# Sequence determinants of predicted binding in a minibinder against a nickel uptake substrate-specific transmembrane region protein

The target is the nickel uptake substrate-specific transmembrane region protein from *Calycomorphotria hydatis*; the sequence used here may be one domain of it.

Target sequence: MRFIQFLKPRIHKKFYPMTVSRLILLGVVLFCGCSKEEVYNIVPVSGQVLLADKPLANVTIRFSPLRQTDSPNSGPSSYGKTDAEGRFELKTARVNSVPGAVAGPHRITFDSVYDEENDLDHSPVPDDYRLGIEYTVPKEGTDKAVIQLEKN

The site combines strands and loops. Its strands supply target residues Arg62, Tyr79, Arg107, Thr109, Phe110, Tyr114, Asp119 and Asp121, among others, and its loops add Pro76, Ser77, Ala93 to Val95, Ser112, Asp127, Arg130 and Leu131. Basic, acidic and aromatic groups thus lie close together.

The binder is a 70-residue helical minibinder. Helix 1, helix 2 and the loop between them make nearly all of the contacts.

Starting binder sequence: DSERVRQLYGVVKERLDSIENEGDIEKEQFKFIVNNVKSLYKLFKKKAESEQEKRELTLLYLTFLERAFP

A model of the two together, with the target as the first chain:
């Protein structure tokens, strides 16, 4: 039985009628509290991805923050797509994106192409990199992140 | 016991944390996460050395799907 956390007795309290003054007070509280948000150190990140010293072109990469503190939230992931020269610029992976990534340690992963006809996936990187690689975003950001992958 | 099972468990945990804690994740980035986990699961299942290992890998992937698509 896995219901111990749900066995606390529910204490019934009488519902208080809502009044006009309570509605006004609730509105004021919502305005005062609505500006608070998680603060992350988002810094600019750009660079180049190389595979065996050649540009890894036209690949979507994702930087996922690793837990670095006791905080339950490590901040948003960021992503970019490499160009013909293997260059990328990160932006956060949220609907309202901002340029850059949180500072601190990340795991970088690479998009795979799934071949539905043969039930196979095609990875742009060797299998050893399918789990991703670690990279630490400097506190001040960087425009010279070099992600160097080797062939097996 | 299996290194592949341990590795997939870590990936699943990390990706679910991203989905559950990153707020309004962009739709294409959600697809990226799902495809990444699926791709790794298929690779590890192909390389699995026993039926027990295959079952454990499959359970991890199904758990990921259940929590990613509530």
């Amino acid at each position: 039985m896995r219901f111990i956390q749900f066995l606390k007795p529910r204490i019934h309290k009488k519902f208080y009628p809502m009044t006009v003054s309570r509605l006004i007070l609730l509105g004021v509280v919502l305005f005062c509290g609505c500006s608070k948000e998680e603060v992350y150190n988002i810094v600019p990140v750009s660079g180049q991805v190389l595979l065996a010293d050649k540009p890894l072109a036209n690949v979507t990469i994702r930087f996922s923050p690793l837990r670095q503190t006791d905080s339950p939230n490590s901040g948003p992931s960021s992503y970019g797509k490499t160009d013909a020269e293997g260059r990328f610029e990160l932006k956060t992976a949220r609907v309202n994106s901002v340029p850059g990534a949180v500072a601190g340690p990340h795991r970088i992963t690479f998009d795979s192409v799934y071949d539905e006809e043969n039930d196979l996936d095609h990875s742009p990187v060797p299998d050893d990199y399918r789990l991703g690689i670690e990279y630490t975003v400097p506190k001040e950001g960087t425009d010279k992140a070099v992600i160097q992958l080797e062939k097996n | 016991d299996s290194e592949r099972v341990r590795q997939l468990y870590g990936v699943v945990k990390e990706r679910l944390d991203s989905i559950e804690n990153e707020g309004d994740i962009e739709k294409e980035q959600f697809k990226f996460i799902v495809n990444n986990v699926k791709s790794l699961y298929k690779l590890f299942k192909k390389k699995a050395e026993s039926e027990q290992e295959k079952r454990e890998l499959t359970l991890l992937y199904l758990t990921f799907l259940e929590r990613a698509f509530p």

In the starting model, binder Glu14 pairs with target Arg107, Glu22 and Glu26 reach the target loops and Tyr79, and Phe32 lies against the strands. Farther along helix 2, Lys42 and Lys47 pair with target Asp119 and Asp127.

Structures and binding outcomes alike are computed from modeled interfaces; none is measured. Each mutant is compared with the reference, meaning the best design so far, which is at first the starting design.

## 1. Asp17→Glu

This edit lengthens an acidic side chain on binder helix 1 by one carbon. In the reference, Asp17 only grazes target Arg67.

Predicted affinity is lower, and the reference stays in place. Glu17 does form a salt bridge with Arg67, while binder Phe44 loses its packing against target Leu131. The contacts do not settle the matter, but the new charge pair seemingly fails to repay what is disturbed elsewhere.

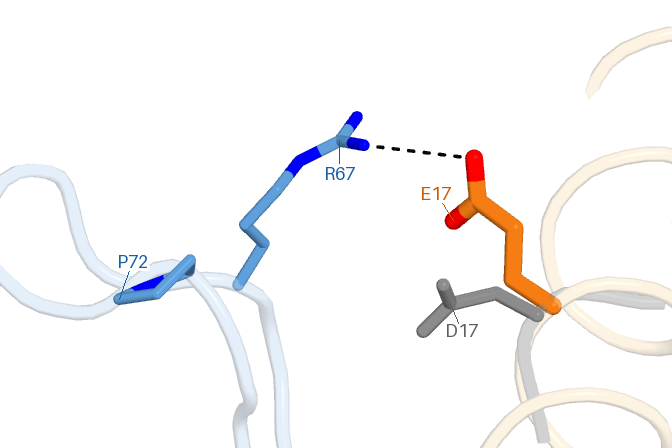
Close-up of Asp17→Glu, with the old side chain in gray, the new one in orange and target residues Arg67 and Pro72 in blue. These views use one predicted model apiece and draw its polar contacts as dashes; the text counts only contacts that most of the models share.

## 2. Glu14→Arg + Ser18→Gly

Both edits lie on helix 1. Glu14 packs against target Arg107 and forms a salt bridge with it; Ser18 sits lightly beside target Arg62 and Ser77.

The double mutant is predicted to weaken binding by a large margin, so the reference is unchanged. The model does not place this mutant reliably, leaving no new contacts to interpret. One plausible contribution is charge, since an arginine at position 14 would face a basic target residue, but the effects of the two edits cannot be separated.

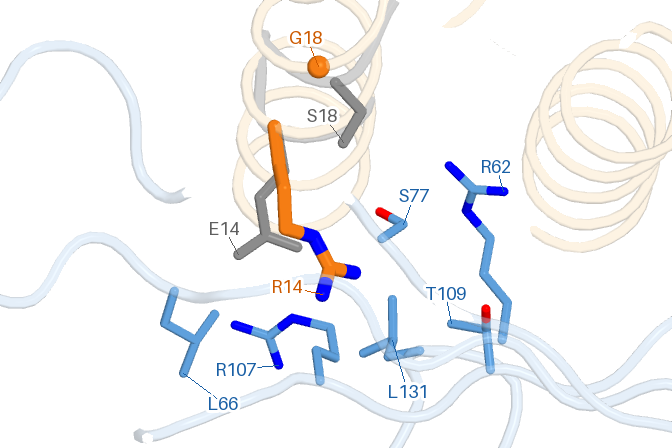
Close-up of Glu14→Arg and Ser18→Gly, with the mutant laid onto the earlier design's pose and target residues Arg62, Leu66, Ser77, Arg107, Thr109 and Leu131 drawn.

## 3. Arg15→Tyr + Leu43→Phe

Arg15, on helix 1, places a positive charge close to target Arg107. Leu43, on helix 2, packs against target Asp127 and Arg130. The edits put an aromatic residue at each position.

Here predicted affinity is higher, and the double mutant becomes the new reference. Tyr15 hydrogen-bonds to target Thr109, and Phe43 keeps the contacts of the leucine it replaces. Phe44 no longer packs against Leu131. Relief of the like-charge contact near Arg107 may help, although the pair is tested only together and neither edit can claim the gain.

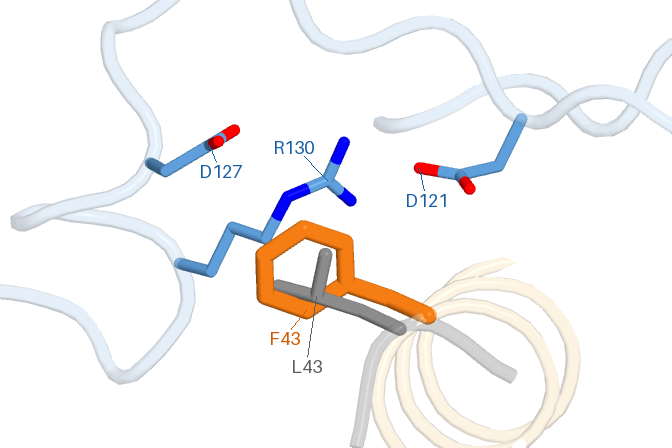
Close-up of Leu43→Phe, with target residues Asp121, Asp127 and Arg130 drawn.

## 4. Glu22→Leu

Glu22 lies in the loop between helices 1 and 2. It packs against target Pro76 and Ser77, and its side chain hydrogen-bonds to Ser77, including that residue's backbone. The edit exchanges this acid for a hydrophobic side chain of similar size.

The mutant is predicted to weaken binding, and the reference is retained. Leu22 rests against target Gly75 and Pro76, and binder Leu59 loses its contact with target Phe3. The likely reason is polarity: a leucine side chain cannot replace the hydrogen bonds to Ser77.

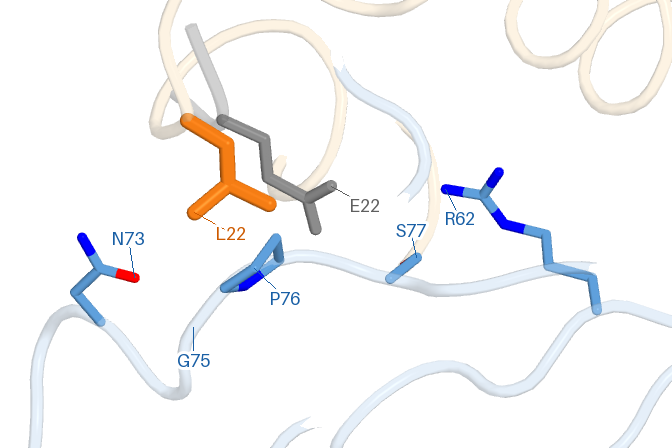
Close-up of Glu22→Leu, with target residues Arg62, Asn73, Gly75, Pro76 and Ser77 drawn.

## 5. Tyr15→Val

This edit revisits a position already changed in the reference, where Tyr15 hydrogen-bonds to target Thr109. Valine is smaller and has no polar group in its side chain.

Predicted affinity is lower, so Tyr15 stays. Val15 has no lasting contact with the target. Around it, Glu14 gains packing against Arg107, but Phe32 loses its contact with Thr109 and Ser39 its hydrogen bond to Arg130. Loss of the tyrosine's size and hydroxyl group probably accounts for at least part of the decline.

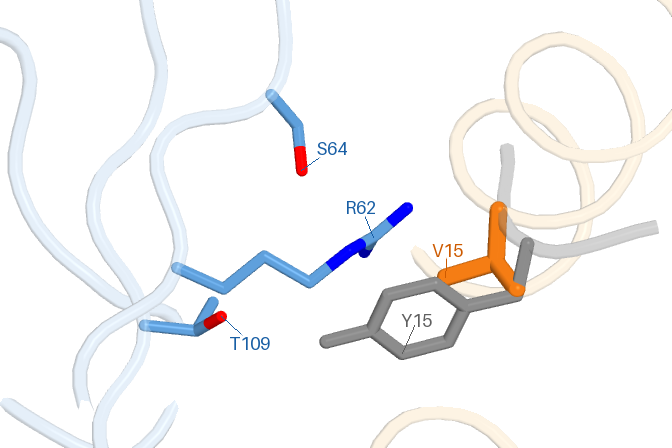
Close-up of Tyr15→Val, with target residues Arg62, Ser64 and Thr109 drawn.

## 6. Glu14→Asp

Glu14 again forms a salt bridge with target Arg107. The edit keeps the negative charge but shortens the side chain by one carbon.

Predicted affinity is essentially unchanged, and the reference carries on as before. Asp14 makes no lasting contact with the target, presumably because it is shorter, and Ser39 loses its hydrogen bond to Arg130. The contacts alone do not explain why these losses cost so little.

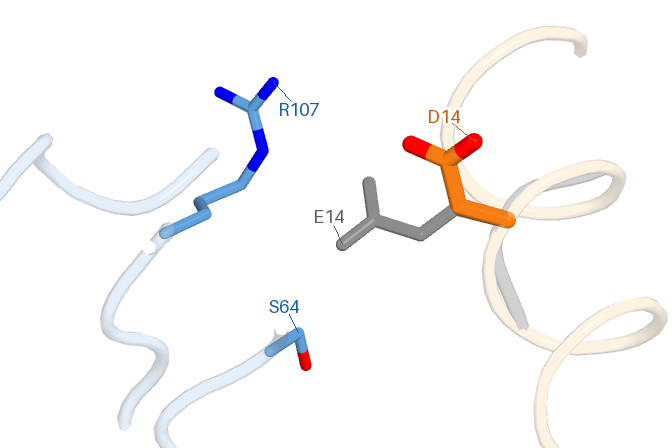
Close-up of Glu14→Asp, with target residues Ser64 and Arg107 drawn.

## 7. Glu66→Lys

Position 66 is on helix 3, away from the interface, and Glu66 has no lasting contact with the target. The edit reverses its charge.

The mutant is predicted to strengthen binding and becomes the new reference. Lys66 does not touch the target either. The changes appear elsewhere: Val11 now packs against target Arg107 and Leu131, and Glu14 packs against Arg107, while Phe32 loses Thr109 and Leu59 loses Phe3. Any benefit is therefore likely to be indirect, and the contacts do not show how it arises.

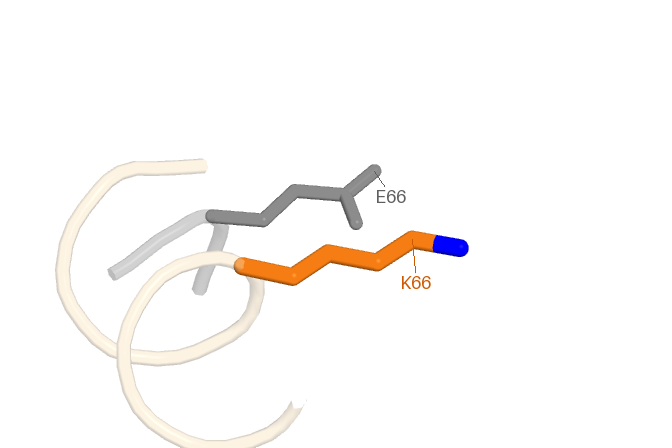
Close-up of Glu66→Lys, where no target residue is close enough to be drawn.

## 8. Glu26→Ala

Glu26 is in the loop leading into helix 2. Its side chain hydrogen-bonds to target Tyr79 and packs against Tyr79 and Arg94, while its backbone hydrogen-bonds to the backbone of target Ala93. Alanine removes most of the side chain.

Predicted affinity holds steady, and the reference is kept. Ala26 retains the backbone hydrogen bond to Ala93, and nearby binder Glu28 now hydrogen-bonds to Tyr79 and packs against it. This substitution by a neighboring acid may be why the loss is tolerated.

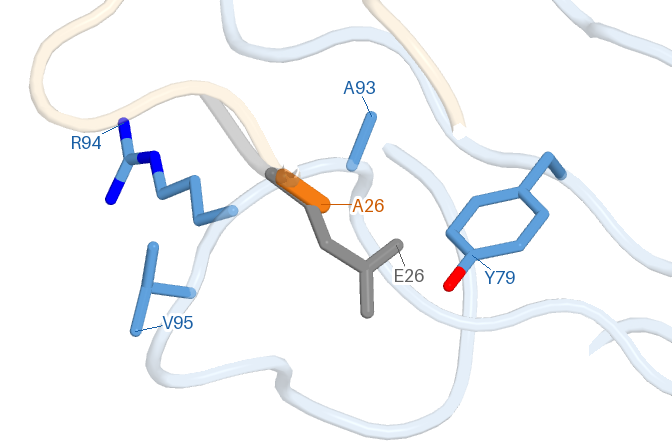
Close-up of Glu26→Ala, with target residues Tyr79, Ala93, Arg94 and Val95 drawn.

## 9. Glu14→Pro + Phe44→Trp

Glu14 packs against target Arg107 and forms a salt bridge with it. Phe44, on helix 2, packs against target Leu131. One edit places a proline within helix 1; the other enlarges an aromatic side chain.

Predicted affinity is far lower, and neither edit is carried forward. Pro14 has only slight contact with target Ser64 and Pro65, whereas Trp44 still packs against Leu131. Ser39 loses its hydrogen bonds to Ser112 and Arg130. Proline is a poor fit within a helix and carries no charge for Arg107, so it is the likelier cause, though the tryptophan is never tested alone.

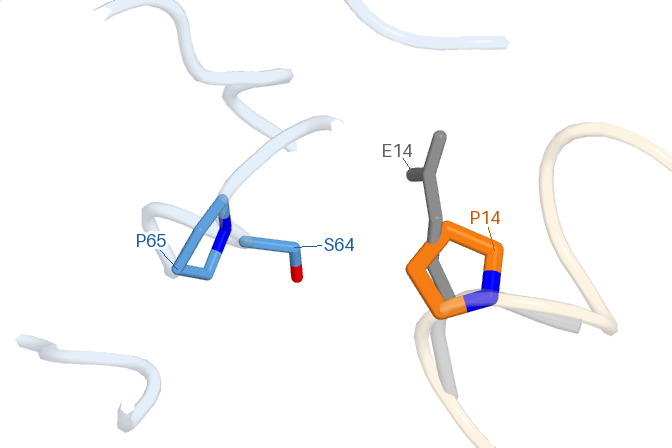
Close-up of Glu14→Pro, with the old binder laid onto the new pose and target residues Ser64 and Pro65 drawn.

## 10. Lys27→Glu + Lys42→Tyr

Both positions are on helix 2. Lys27 has no lasting contact with the target, while Lys42 packs against target Tyr114.

The double mutant leaves predicted affinity about where it was, and the reference stands. Glu27 still makes no lasting contact, and Tyr42 keeps the packing against Tyr114. Elsewhere, Glu22 gains a salt bridge with Arg62 and Phe32 regains Thr109, but Val11 loses Arg107 and Leu131, and Tyr15 loses its packing against Thr109. These gains and losses may roughly cancel.

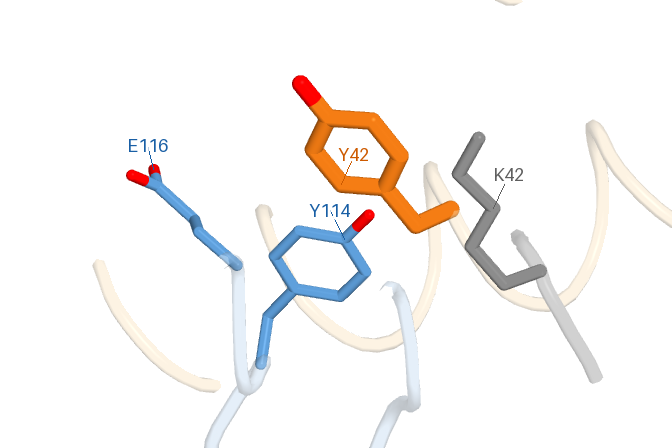
Close-up of Lys42→Tyr in the double mutant, with target residues Tyr114 and Glu116 drawn.

## 11. Lys42→Tyr

This mutant carries the helix 2 edit alone. The lysine it replaces packs against target Tyr114.

No real change in binding is predicted, and the reference remains. Tyr42 packs against Tyr114 just as the lysine does, which fits an aromatic side chain meeting another. Since the previous double mutant is also neutral, Lys27→Glu shows no clear effect of its own.

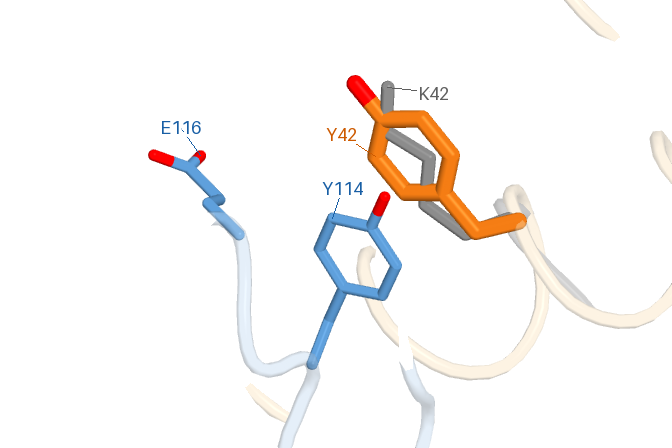
Close-up of Lys42→Tyr as a single edit, with target residues Tyr114 and Glu116 drawn.

## 12. Glu14→Arg

The edit reverses the charge at position 14 and is made alone this time. Glu14 packs against target Arg107 and holds a salt bridge with it.

The mutant is predicted to weaken binding, and the reference keeps Glu14. Arg14 packs against target Ser64 and Arg107, but it now sets one positive charge near another. Val11 also loses Arg107 and Leu131, and Tyr15 loses its packing against Thr109. Exchanging attraction for repulsion at Arg107 is the simplest explanation.

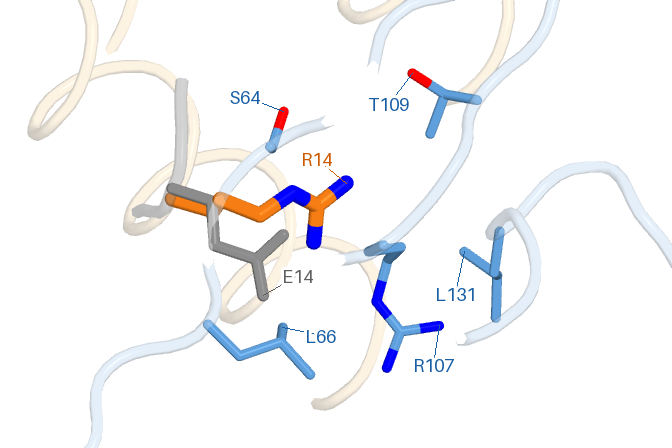
Close-up of Glu14→Arg as a single edit, with target residues Ser64, Leu66, Arg107, Thr109 and Leu131 drawn.

## 13. Glu14→Arg + Lys42→Tyr

This mutant joins two edits already described singly. Glu14 pairs with target Arg107, and Lys42 packs against target Tyr114.

Predicted affinity is practically level with the reference, which is not replaced. Arg14 again lies near Arg107 with like charge, and Tyr42 still packs against Tyr114. Glu22 gains a salt bridge with Arg62 and Phe32 gains Thr109, while Val11 and Tyr15 lose the same packing as in the single Arg14 mutant. The contacts do not clearly explain why the combination avoids the single mutant's decline.

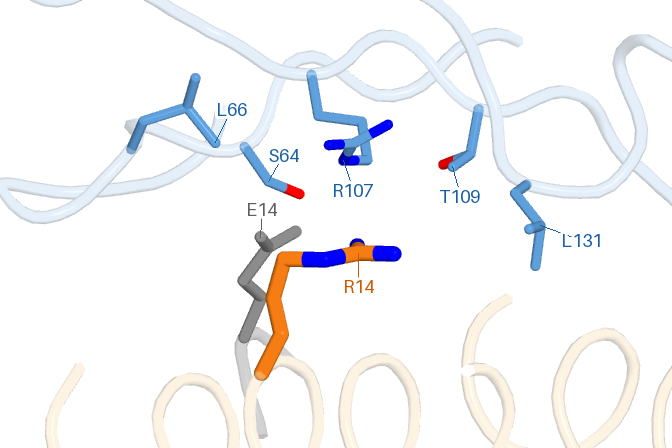
Close-up of Glu14→Arg in the double mutant with Lys42→Tyr, with target residues Ser64, Leu66, Arg107, Thr109 and Leu131 drawn.

## 14. Gln7→Ile + Lys42→Tyr

Gln7, near the start of helix 1, packs against target Leu131, and Lys42 packs against target Tyr114. Isoleucine makes position 7 fully hydrophobic.

Predicted affinity is lower, and the reference persists. Ile7 still packs against Leu131, and Tyr42 adds packing and a hydrogen bond to target Glu116 while keeping Tyr114. Phe32 gains Thr109, but Val11 loses Arg107 and Leu131, and Glu14 loses its packing against Arg107. Because Lys42→Tyr alone is neutral, suspicion falls on Ile7, though its own contact does not reveal a reason.

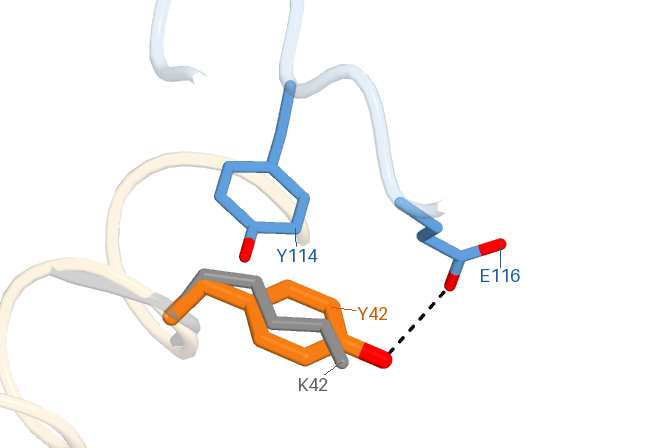
Close-up of Lys42→Tyr in the double mutant with Gln7→Ile, with the old binder laid onto the new pose and target residues Tyr114 and Glu116 drawn.

## 15. Glu14→Arg + Glu26→Ser

Both edits remove an acid. Glu14 pairs with target Arg107; Glu26 hydrogen-bonds to Tyr79, packs against Tyr79 and Arg94, and joins its backbone to that of Ala93.

The double mutant is predicted to weaken binding, so both glutamates stay. Arg14 sits near Arg107 with like charge, and Ser26 makes only light contact with Ala93, Arg94 and Val95. Phe32 gains Thr109, while Val11 loses Arg107 and Leu131 and Tyr15 its packing against Thr109. The charge reversal is a sufficient explanation, as it also lowers predicted affinity alone; the serine's share is unknown.

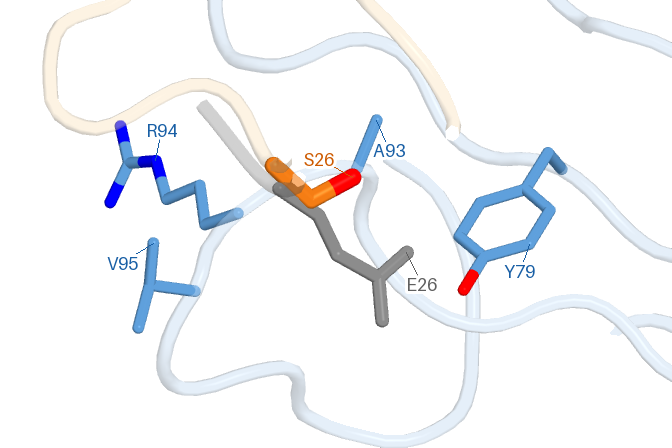
Close-up of Glu26→Ser, with target residues Tyr79, Ala93, Arg94 and Val95 drawn.

## 16. Glu26→Ile + Gln29→Ile

Glu26 makes the contacts just described. Gln29, at the start of helix 2, hydrogen-bonds to target Arg62 and packs against Tyr79 and Ala93. Both polar side chains become branched and hydrophobic.

Predicted affinity is far lower, and the reference is kept. The model gives no dependable placement for this mutant, so its contacts cannot be read. Losing two polar side chains that hydrogen-bond to the target is a plausible cause, but how the damage divides between them is unknown.

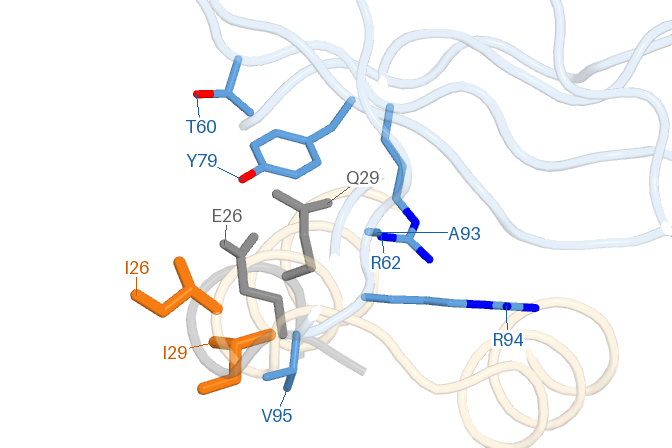
Close-up of Glu26→Ile and Gln29→Ile, with the mutant laid onto the earlier design's pose and target residues Thr60, Arg62, Tyr79, Ala93, Arg94 and Val95 drawn.

## Final design

The best design overall is the reference set by Glu66→Lys, which also carries Arg15→Tyr and Leu43→Phe. Its predicted affinity is far higher than that of the starting design.

Final binder sequence: DSERVRQLYGVVKEYLDSIENEGDIEKEQFKFIVNNVKSLYKFFKKKAESEQEKRELTLLYLTFLKRAFP

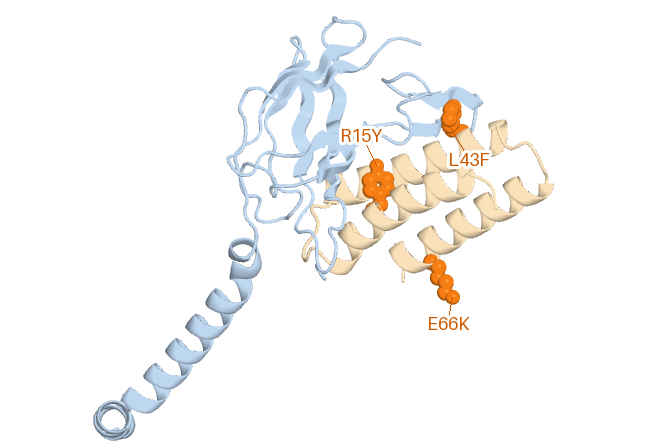
The whole final complex, with the target in pale blue, the binder in pale orange and the side chains that differ from the start shown as orange spheres.

## What this target wants from a binder

On helix 1, the predictions favor an acid facing target Arg107. Glutamate and aspartate at position 14 perform alike, while arginine alone is unfavorable, although Lys42→Tyr appears to offset that cost. Proline there is best avoided, with the caution that it is tested only beside another edit. At position 15, tyrosine is favored over valine, consistent with a side chain that can both pack against and hydrogen-bond to Thr109.

In the connecting loop, position 22 calls for a side chain that can hydrogen-bond to Ser77, as glutamate does and leucine cannot. Position 26 is more forgiving: alanine is tolerated while the backbone contact with Ala93 persists. Isoleucine at 26 together with isoleucine at 29 is strongly disfavored, so keeping Gln29, which reaches Arg62, is the cautious choice.

On helix 2, position 42 accepts lysine or tyrosine against Tyr114. Phenylalanine at 43 suits the surface around Asp127 and Arg130, but its benefit is not separated from that of Tyr15. The modeled contacts of Phe32 with the strands, and of Lys46 and Lys47 with Asp119 and Asp127, look valuable but are not tested by any edit.

Two broader cautions follow. A new contact does not ensure a gain, as the salt bridge from Glu17 shows, and a residue far from the interface can still matter, as Lys66 does. Overall, the predictions favor matching charge and hydrogen bonding to this mixed surface over simply adding hydrophobic bulk.